# Substitutions at a nanobody interface with a barstar domain

The target was a bacterial protein containing a barstar domain, named after the inhibitor of the ribonuclease barnase. Its binding site comprised helices and loops bearing acidic, aliphatic and aromatic side chains, with some basic residues among them. All structures and binding outcomes described here were computed predictions, and none was measured experimentally.

Target sequence: MKKEITIDGNRIYDKKSFYEEINRVFMYNEEWKLGESLDALDDLFYGGFGCVKVNEEVRLIWKNFKENQQLFGYDFTLNFYREKLQNPQMFDSKLIEKRLKELEEGKGMTYFDMILAIISEHPTIELVKK

Starting nanobody sequence: EVQLVESGGGLVQPGGSLRLSCAASGFGLRRYTMSWVRQAPGKGLEWIGEINSDGSTNYNPSLKSLVTISRDNSKNTLYLQMNSLRAEDTATYYCTAELLKSWDFGGSMEYWGQGTTVTVSS

Backbone model:
């Protein structure tokens, strides 16, 4: 019997609201919140904090999937990388520039592609796209 | 936001003991290699030790008998126990979190706290 967790994509309209929804759904039993980062999202799916236990099987239902996929698409991802380049002490500028170039050439992953890749690395998570 | 916040520093007499805390927020520290590093006034960084995701620890050999690193995953907090403190232990103490493969950065990534100052003085 799998725990079912629903991401309500109708509540998601930008990066901040995405992580607000993640925190609402996964972190309601914690006194701290996940940061707005892909690494934090990856940490979440390993379990051991929030509502997911280590190695717990989860059926993750993502409502309004297609609209969220479009939201975090090409234009969002370009802006995401450009913002990182304004903070070179916090990020590897050469790597970010490479990713930005790859994206402009049609070869890179969008932000949503990276979210999906993260989920796919956790076999205990079954993604259901709605 | 991702944060590491050290606390527990202050003025302590020689021979005393002190426990420093490092509270993590914005991420779960369980899967990171967590380390303590210190910097004495006018000196470079000195690595104290680390605790790995599996709970195993490694220490600077010169400090091994004086320090213990532990963590409490349920409180998302790293600890440094220091004993038999000496004047040369006066320093700013930092905790760090290392992630070997970062989705955000694309390679290895380190988060650093702002530090807590320990002064050992008679």
């Amino acid at each position: 019997m799998k725990k079912e967790i629903t991401i309500d994509g109708n509540r998601i309209y930008d990066k901040k609201s995405f992580y607000e929804e993640i925190n609402r759904v996964f972190m309601y039993n914690e006194e701290w919140k996940l940061g707005e980062s892909l690494d934090a999202l990856d940490d979440l799916f390993y379990g051991g904090f929030g509502c997911v236990k280590v190695n717990e099987e989860v059926r993750l239902i993502w409502k309004n999937f297609k609209e969220n996929q479009q939201l975090f698409g090409y234009d969002f991802t370009l802006n995401f990388y450009r913002e990182k380049l304004q903070n070179p002490q916090m990020f590897d500028s050469k790597l970010i520039e490479k990713r930005l170039k790859e994206l402009e050439e049609g070869k890179g992953m969008t932000y949503f592609d990276m979210i999906l890749a993260i989920i796919s690395e956790h076999p205990t998570i079954e993604l259901v796209k709605k | 936001e991702v944060q590491l916040v050290e606390s527990g520093g202050g003025l302590v007499q020689p021979g005393g003991s002190l426990r420093l805390s490092c509270a993590a927020s914005g991420f779960g520290l369980r899967r990171y290699t967590m380390s303590w590093v210190r910097q004495a006034p006018g000196k470079g960084l000195e690595w104290i030790g680390e605790i790995n995701s599996d709970g195993s620890t490694n220490y600077n050999p010169s400090l091994k008998s004086l320090v213990t690193i532990s963590r409490d995953n349920s409180k998302n907090t790293l600890y440094l126990q220091m004993n038999s403190l000496r004047a040369e232990d006066t320093a700013t103490y930092y905790c760090t979190a290392e992630l070997l493969k970062s989705w955000d950065f694309g390679g290895s990534m380190e988060y650093w706290g702002q530090g807590t100052t320990v002064t050992v003085s008679s």

Numbering runs sequentially along each chain, without an antibody scheme. Initially, the binder's CDR1 loop lay against target Asp43 and Tyr46, while CDR3 covered target Leu38, Asp39 and Asp42 and extended to Phe91. Each trial was made from, and compared with, the best design so far, called the baseline.

## The CDR1 edge and the CDR3 aspartate

Trial 1 changed binder phenylalanine 27 to asparagine and aspartate 104 to leucine, and predicted affinity was lower. Phe27 had only grazed the target, whereas Asp104 had hydrogen-bonded to the backbone of target Leu38 and Asp39. A leucine side chain cannot make those bonds, but the variant could not be placed reliably, and neither substitution could be blamed individually.

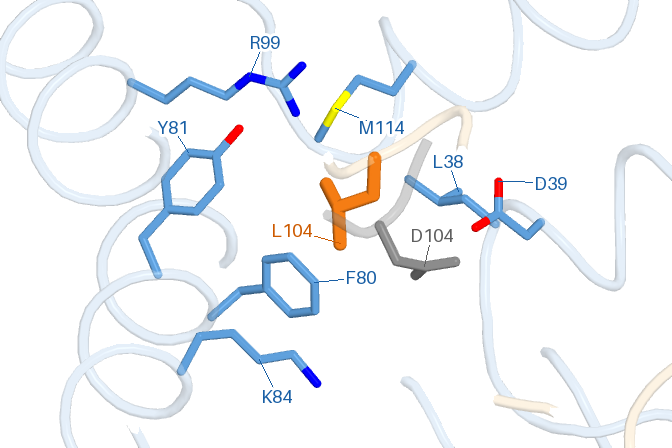
Aspartate 104 to leucine near target Leu38 and Asp39, with the old side chain gray, the new one orange and target residues blue. Dashes in these pictures mark polar contacts in a single prediction; the text follows the consensus of the predictions, so the two can differ.

Changing binder glycine 26 to serine in trial 2 left the ranking about the same, and the baseline was retained. Gly26 had formed backbone hydrogen bonds with target Lys33 and Gly35. The variant's position was too uncertain to show whether they survived.

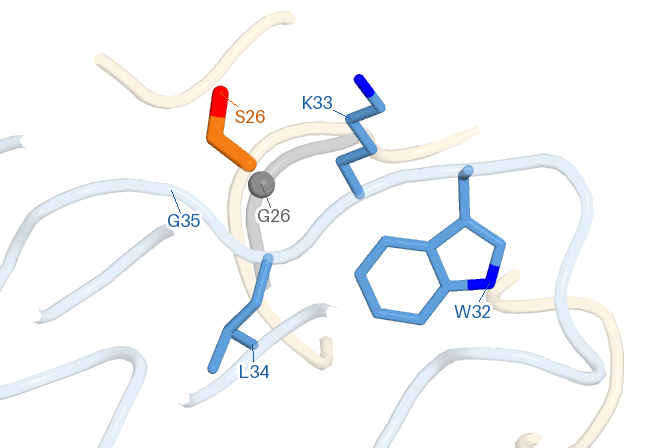
Glycine 26 to serine beside target Trp32, Lys33, Leu34 and Gly35.

## The acidic helix and the CDR3 flank

Trial 3 combined binder tyrosine 32 to arginine with phenylalanine 105 to tyrosine, ranked better and became the baseline. Where Tyr32 had hydrogen-bonded to target Asp43, Arg32 formed a salt bridge, plausibly a better match for this acidic helix. Tyr105 rested against target Phe91, whereas Phe105 had also reached Met90 and Asp92. This trial alone did not separate the two effects.

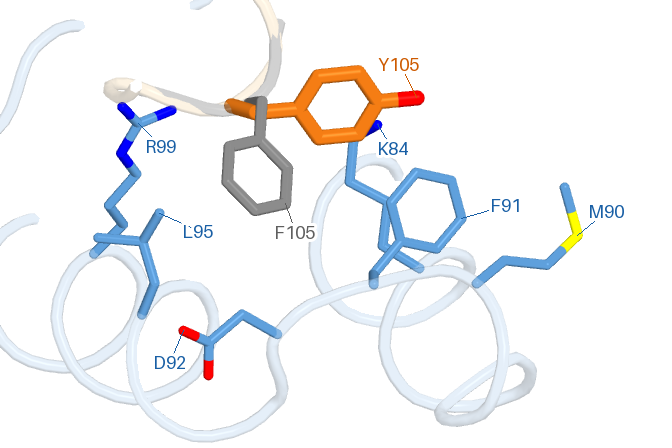
Phenylalanine 105 to tyrosine near target Met90, Phe91 and Asp92.

In trial 4, binder glutamate 98 to leucine and lysine 101 to tyrosine gave higher predicted affinity, and both were carried forward. Position 98 made no persistent target contact in either form. Lys101 had only brushed target Asp39, while Tyr101 hydrogen-bonded to target Arg99. That bond may have helped, as might removing a negative charge from a binder facing an acidic site.

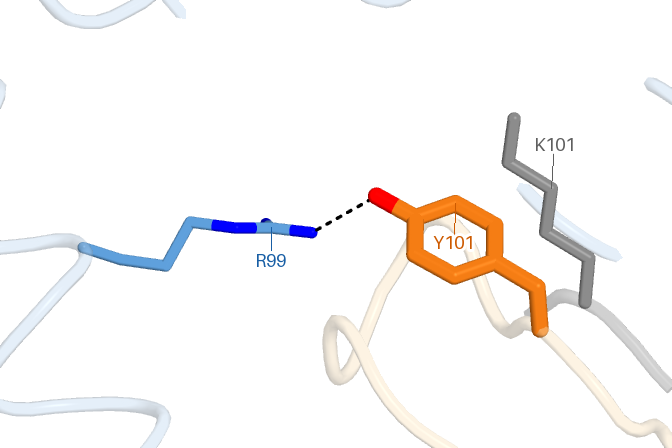
Lysine 101 to tyrosine with target Arg99.

## The centre of the site

Trial 5 changed binder serine 102 to lysine and tryptophan 103 to valine, and the design ranked worse. Trp103 had lain against target Leu38, Asp42, Ala117, Ile118 and Glu121; of these, valine retained Leu38 and Ile118. Lys102 bonded to target Asp39 through its backbone, and binder Arg31 lost its salt bridges. Reduced packing was a likely, though not isolated, cause.

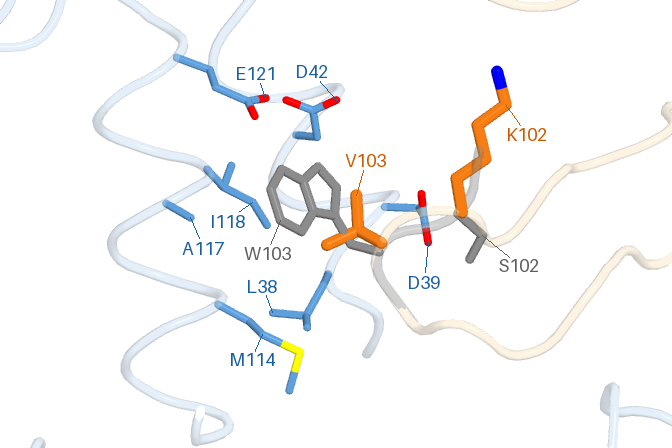
Tryptophan 103 to valine and serine 102 to lysine near target Leu38, Asp39, Asp42 and Ile118.

Reverting binder arginine 32 to tyrosine in trial 6 made predicted affinity far lower. The substitution removed the charge that had paired with target Asp43, and no dependable binding arrangement emerged. As a single change, it showed that this baseline relied on Arg32, probably for its salt bridge.

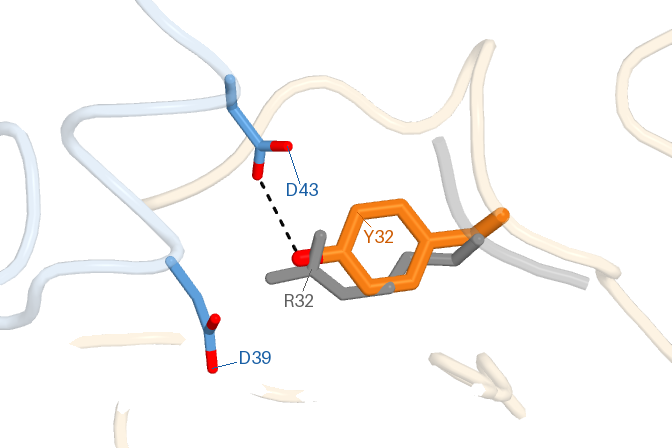
Arginine 32 to tyrosine near target Asp39 and Asp43.

Trial 7, binder tryptophan 103 to phenylalanine, ranked worse. Phenylalanine preserved the backbone hydrogen bonds and the packing against target Leu38 and Asp42, but lost the hydrogen bond to Asp42 and the contacts with Ala117, Ile118 and Glu121. The larger indole ring apparently spanned the site better.

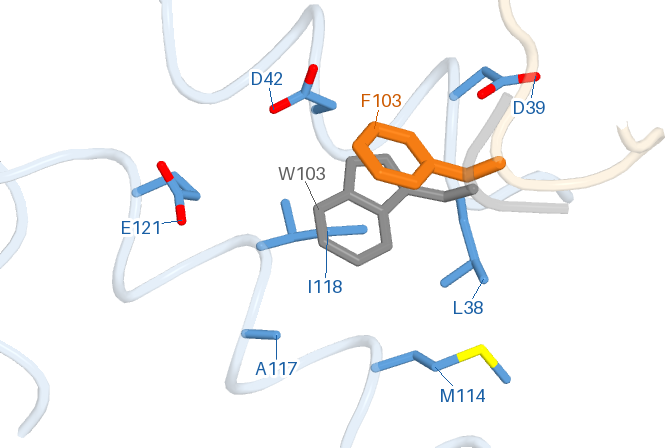
Tryptophan 103 to phenylalanine among target Leu38, Asp42, Ala117, Ile118 and Glu121.

With binder aspartate 104 to arginine, trial 8 gave far lower predicted affinity. Although Asp104 sat near the like charge of target Asp39, it accepted hydrogen bonds from the backbone of Leu38 and Asp39. Arginine lost these and made only glancing contact with target Tyr81 and Arg99. Fitting the backbone seemed to matter more here than reversing the charge.

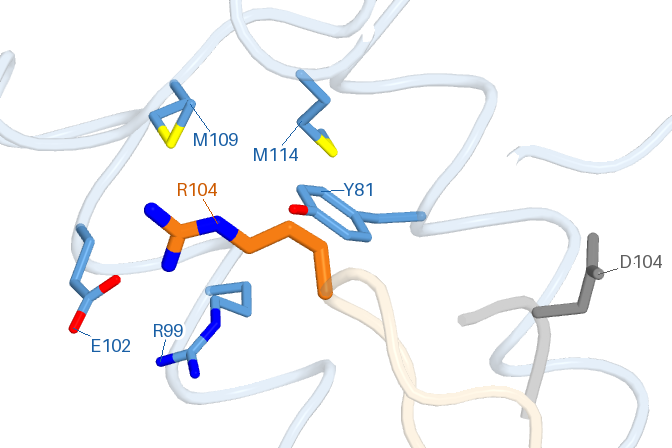
Aspartate 104 to arginine near target Tyr81 and Arg99, with the old binder superimposed on the new pose.

## CDR1 and the outer contacts of CDR3

Trial 9 paired binder arginine 31 to methionine with arginine 32 to tyrosine and ranked worse. Arg31 had formed salt bridges with target Asp42 and Asp43, and Arg32 with Asp43. Methionine lay against Asp43 and Tyr46, while tyrosine scarcely reached the target, suggesting that neutral packing did not replace the charge pairs.

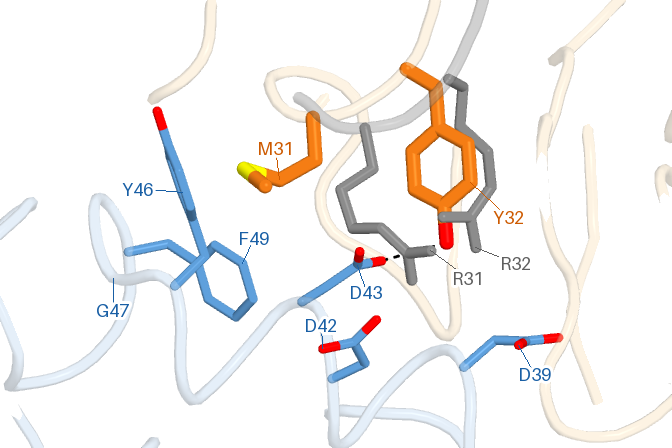
Arginine 31 to methionine and arginine 32 to tyrosine near target Asp42, Asp43 and Tyr46.

In trial 10, binder arginine 32 to tyrosine and tyrosine 101 to arginine ranked far worse. The side chains that had bonded to target Asp43 and Arg99 were both replaced, and the complex could not be modelled with confidence. Net charge was unchanged, so overall charge alone did not seem to account for the baseline's advantage.

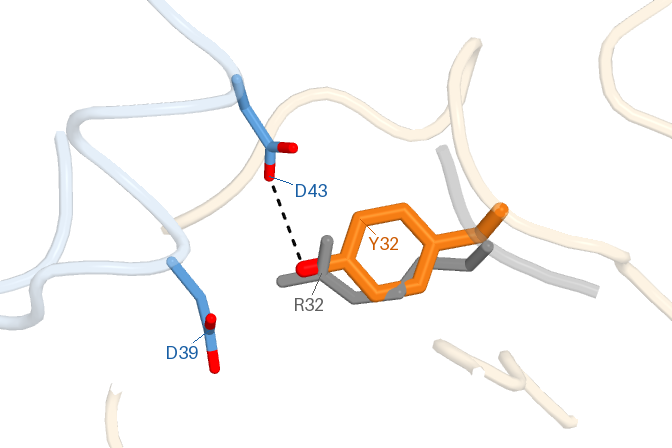
Arginine 32 to tyrosine with target Asp39 and Asp43.

Trial 11 changed binder glycine 28 to tyrosine, which lowered predicted affinity. The backbone bond to target Asp43 persisted, and the ring added packing against Asp43 and Phe49. However, binder Gly26 exchanged its backbone partners, target Lys33 and Gly35, for Ser37 and Ala40. The added bulk may have displaced the loop.

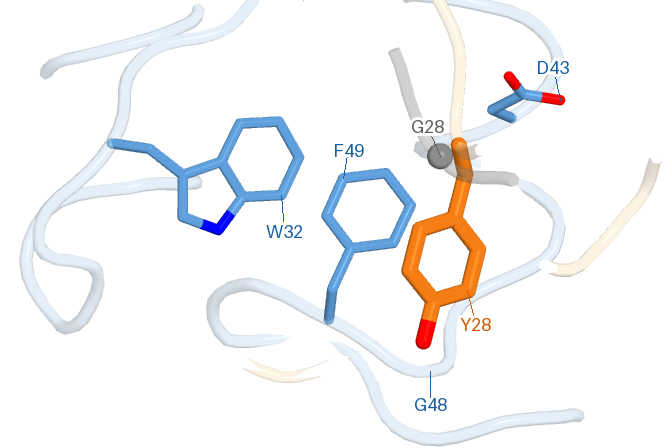
Glycine 28 to tyrosine near target Asp43 and Phe49.

Binder arginine 32 to tyrosine and tyrosine 105 to serine, combined in trial 12, ranked worse. The salt bridge to target Asp43 gave way to a hydrogen bond and packing. In this baseline Tyr105 lay against target Phe91, Asp92 and Leu95 and bonded to the Asp92 backbone, whereas serine hardly touched that patch. The contacts did not explain why this trial and trial 9 lost less than the reversion at position 32 alone.

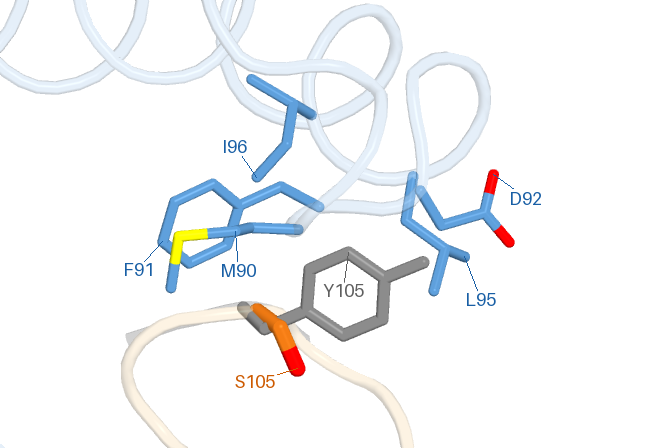
Tyrosine 105 to serine near target Phe91, Asp92 and Leu95.

Trial 13 changed binder phenylalanine 27 to tyrosine, and predicted affinity fell. Light contacts with target Trp32, Leu34 and Asp43 were replaced by packing against Ala40, while binder Trp103 lost its backbone bond to target Arg99. The hydroxyl may have altered how the binder sat.

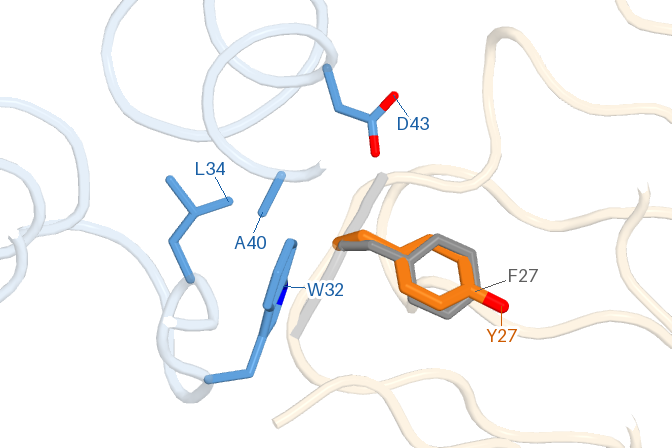
Phenylalanine 27 to tyrosine among target Trp32, Leu34, Ala40 and Asp43.

Trial 14 changed binder leucine 29 to isoleucine, and the design ranked far better, becoming the baseline. Neither residue made lasting target contact. Elsewhere, binder Tyr101 settled against target Ser37 and Asp39, and binder Ser102 gained a backbone bond to Asp39. The links from binder Gly28 to target Asp43 and from binder Arg31 to target Asp42 disappeared. Isoleucine branches closer to the backbone and may have reshaped CDR1, but these mixed changes did not explain so large a gain.

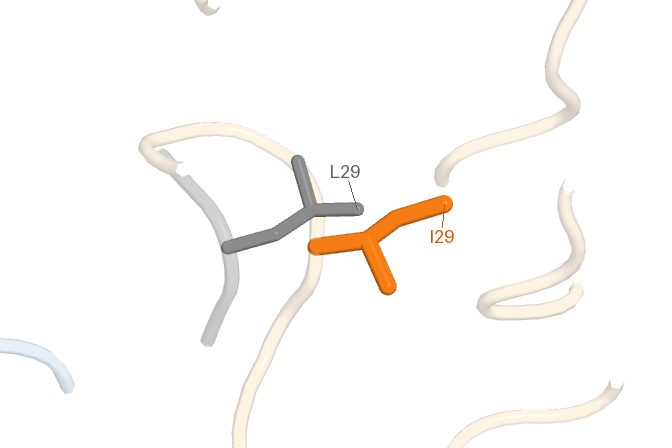
Leucine 29 to isoleucine, with no target residue close enough to be drawn.

## The Tyr46 rim and the Ser37 end of the helix

In trial 15, binder arginine 31 to tyrosine and tyrosine 101 to arginine gave far lower predicted affinity. Tyr31 traded the salt bridge with target Asp43 for hydrogen bonds to the backbone of Tyr46 and Gly47, and binder Arg30 lost its own bond to Gly47. Arg101 left target Ser37 and Asp39 to pair with Glu121. The new polar contacts apparently failed to compensate for those surrendered.

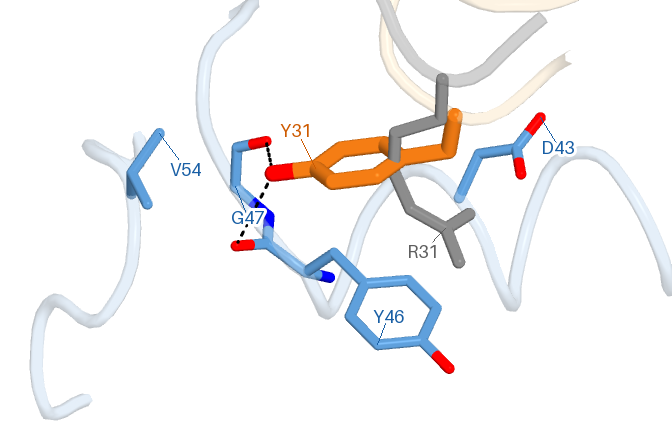
Arginine 31 to tyrosine near target Asp43, Tyr46 and Gly47.

Trial 16 combined binder arginine 30 to serine with aspartate 104 to glutamine and ranked far worse. Serine lost the arginine's contacts with target Gly47 and Val54. Glutamine kept the bond to the target Leu38 backbone and added packing that reached Phe80, but no longer bonded to Asp39. Either loss could have contributed.

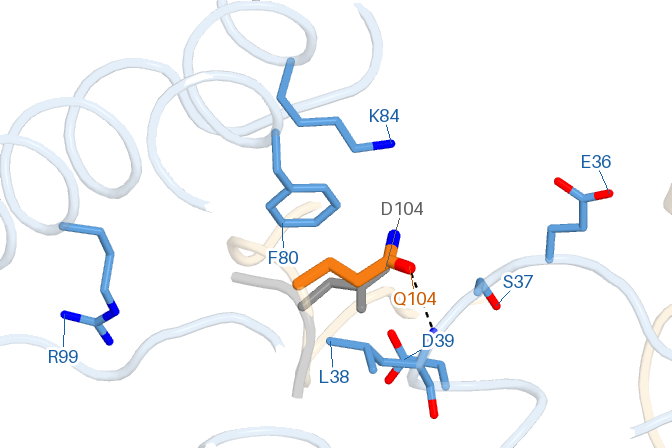
Aspartate 104 to glutamine near target Ser37, Leu38, Asp39 and Phe80.

Changing binder tyrosine 101 to leucine in trial 17 lowered predicted affinity. Leucine retained contact with target Asp39 but not Ser37. Nearby, binder Trp103 exchanged target Glu121 for Met114, and binder Tyr105 lost target Ile96. The broader tyrosine may have covered this surface better and helped position its neighbours.

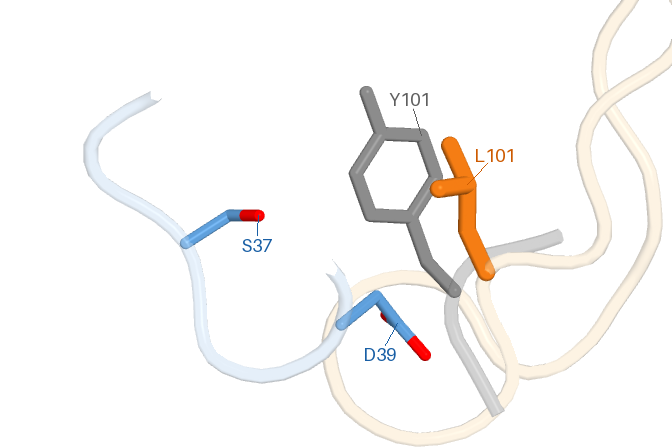
Tyrosine 101 to leucine beside target Ser37 and Asp39.

## The interface as a whole

The best design came from trial 14 and ranked far better than the start, with a moderately confident predicted interface. It carried leucine 29 to isoleucine, tyrosine 32 to arginine, glutamate 98 to leucine, lysine 101 to tyrosine and phenylalanine 105 to tyrosine.

Final nanobody sequence: EVQLVESGGGLVQPGGSLRLSCAASGFGIRRRTMSWVRQAPGKGLEWIGEINSDGSTNYNPSLKSLVTISRDNSKNTLYLQMNSLRAEDTATYYCTALLLYSWDYGGSMEYWGQGTTVTVSS

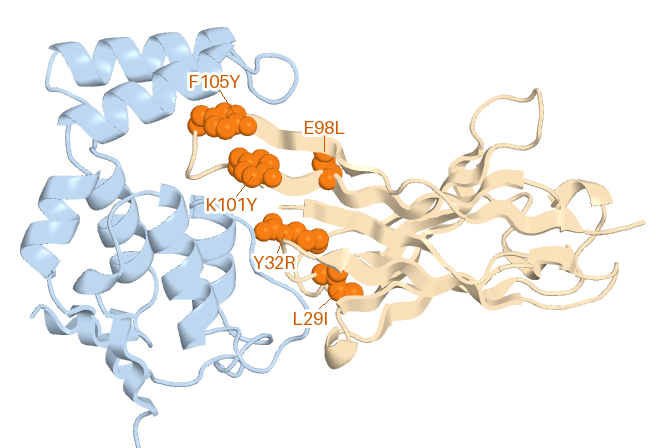
The final complex, with the target pale blue, the binder pale orange and side chains differing from the start as orange spheres.

In CDR1, the predictions favored positive charge directed at target Asp43, most clearly from binder Arg32. Support for Arg30 and Arg31 came only from paired substitutions. The loop also ranked better with phenylalanine than tyrosine at 27, glycine than tyrosine at 28, and isoleucine than leucine at 29, although that last position lacked steady target contact.

In CDR3, the predictions favored a large aromatic Trp103 reaching from target Leu38 to Ile118, a short hydrogen-bond acceptor in Asp104, and tyrosine at 101. An aromatic residue at 105 and leucine at 98 belonged to the best design but were never tested alone. The changes to avoid, by these predictions, were removing the CDR1 arginines, adding bulk at 27 or 28, shrinking Trp103, and making position 104 positive merely because the target nearby was acidic.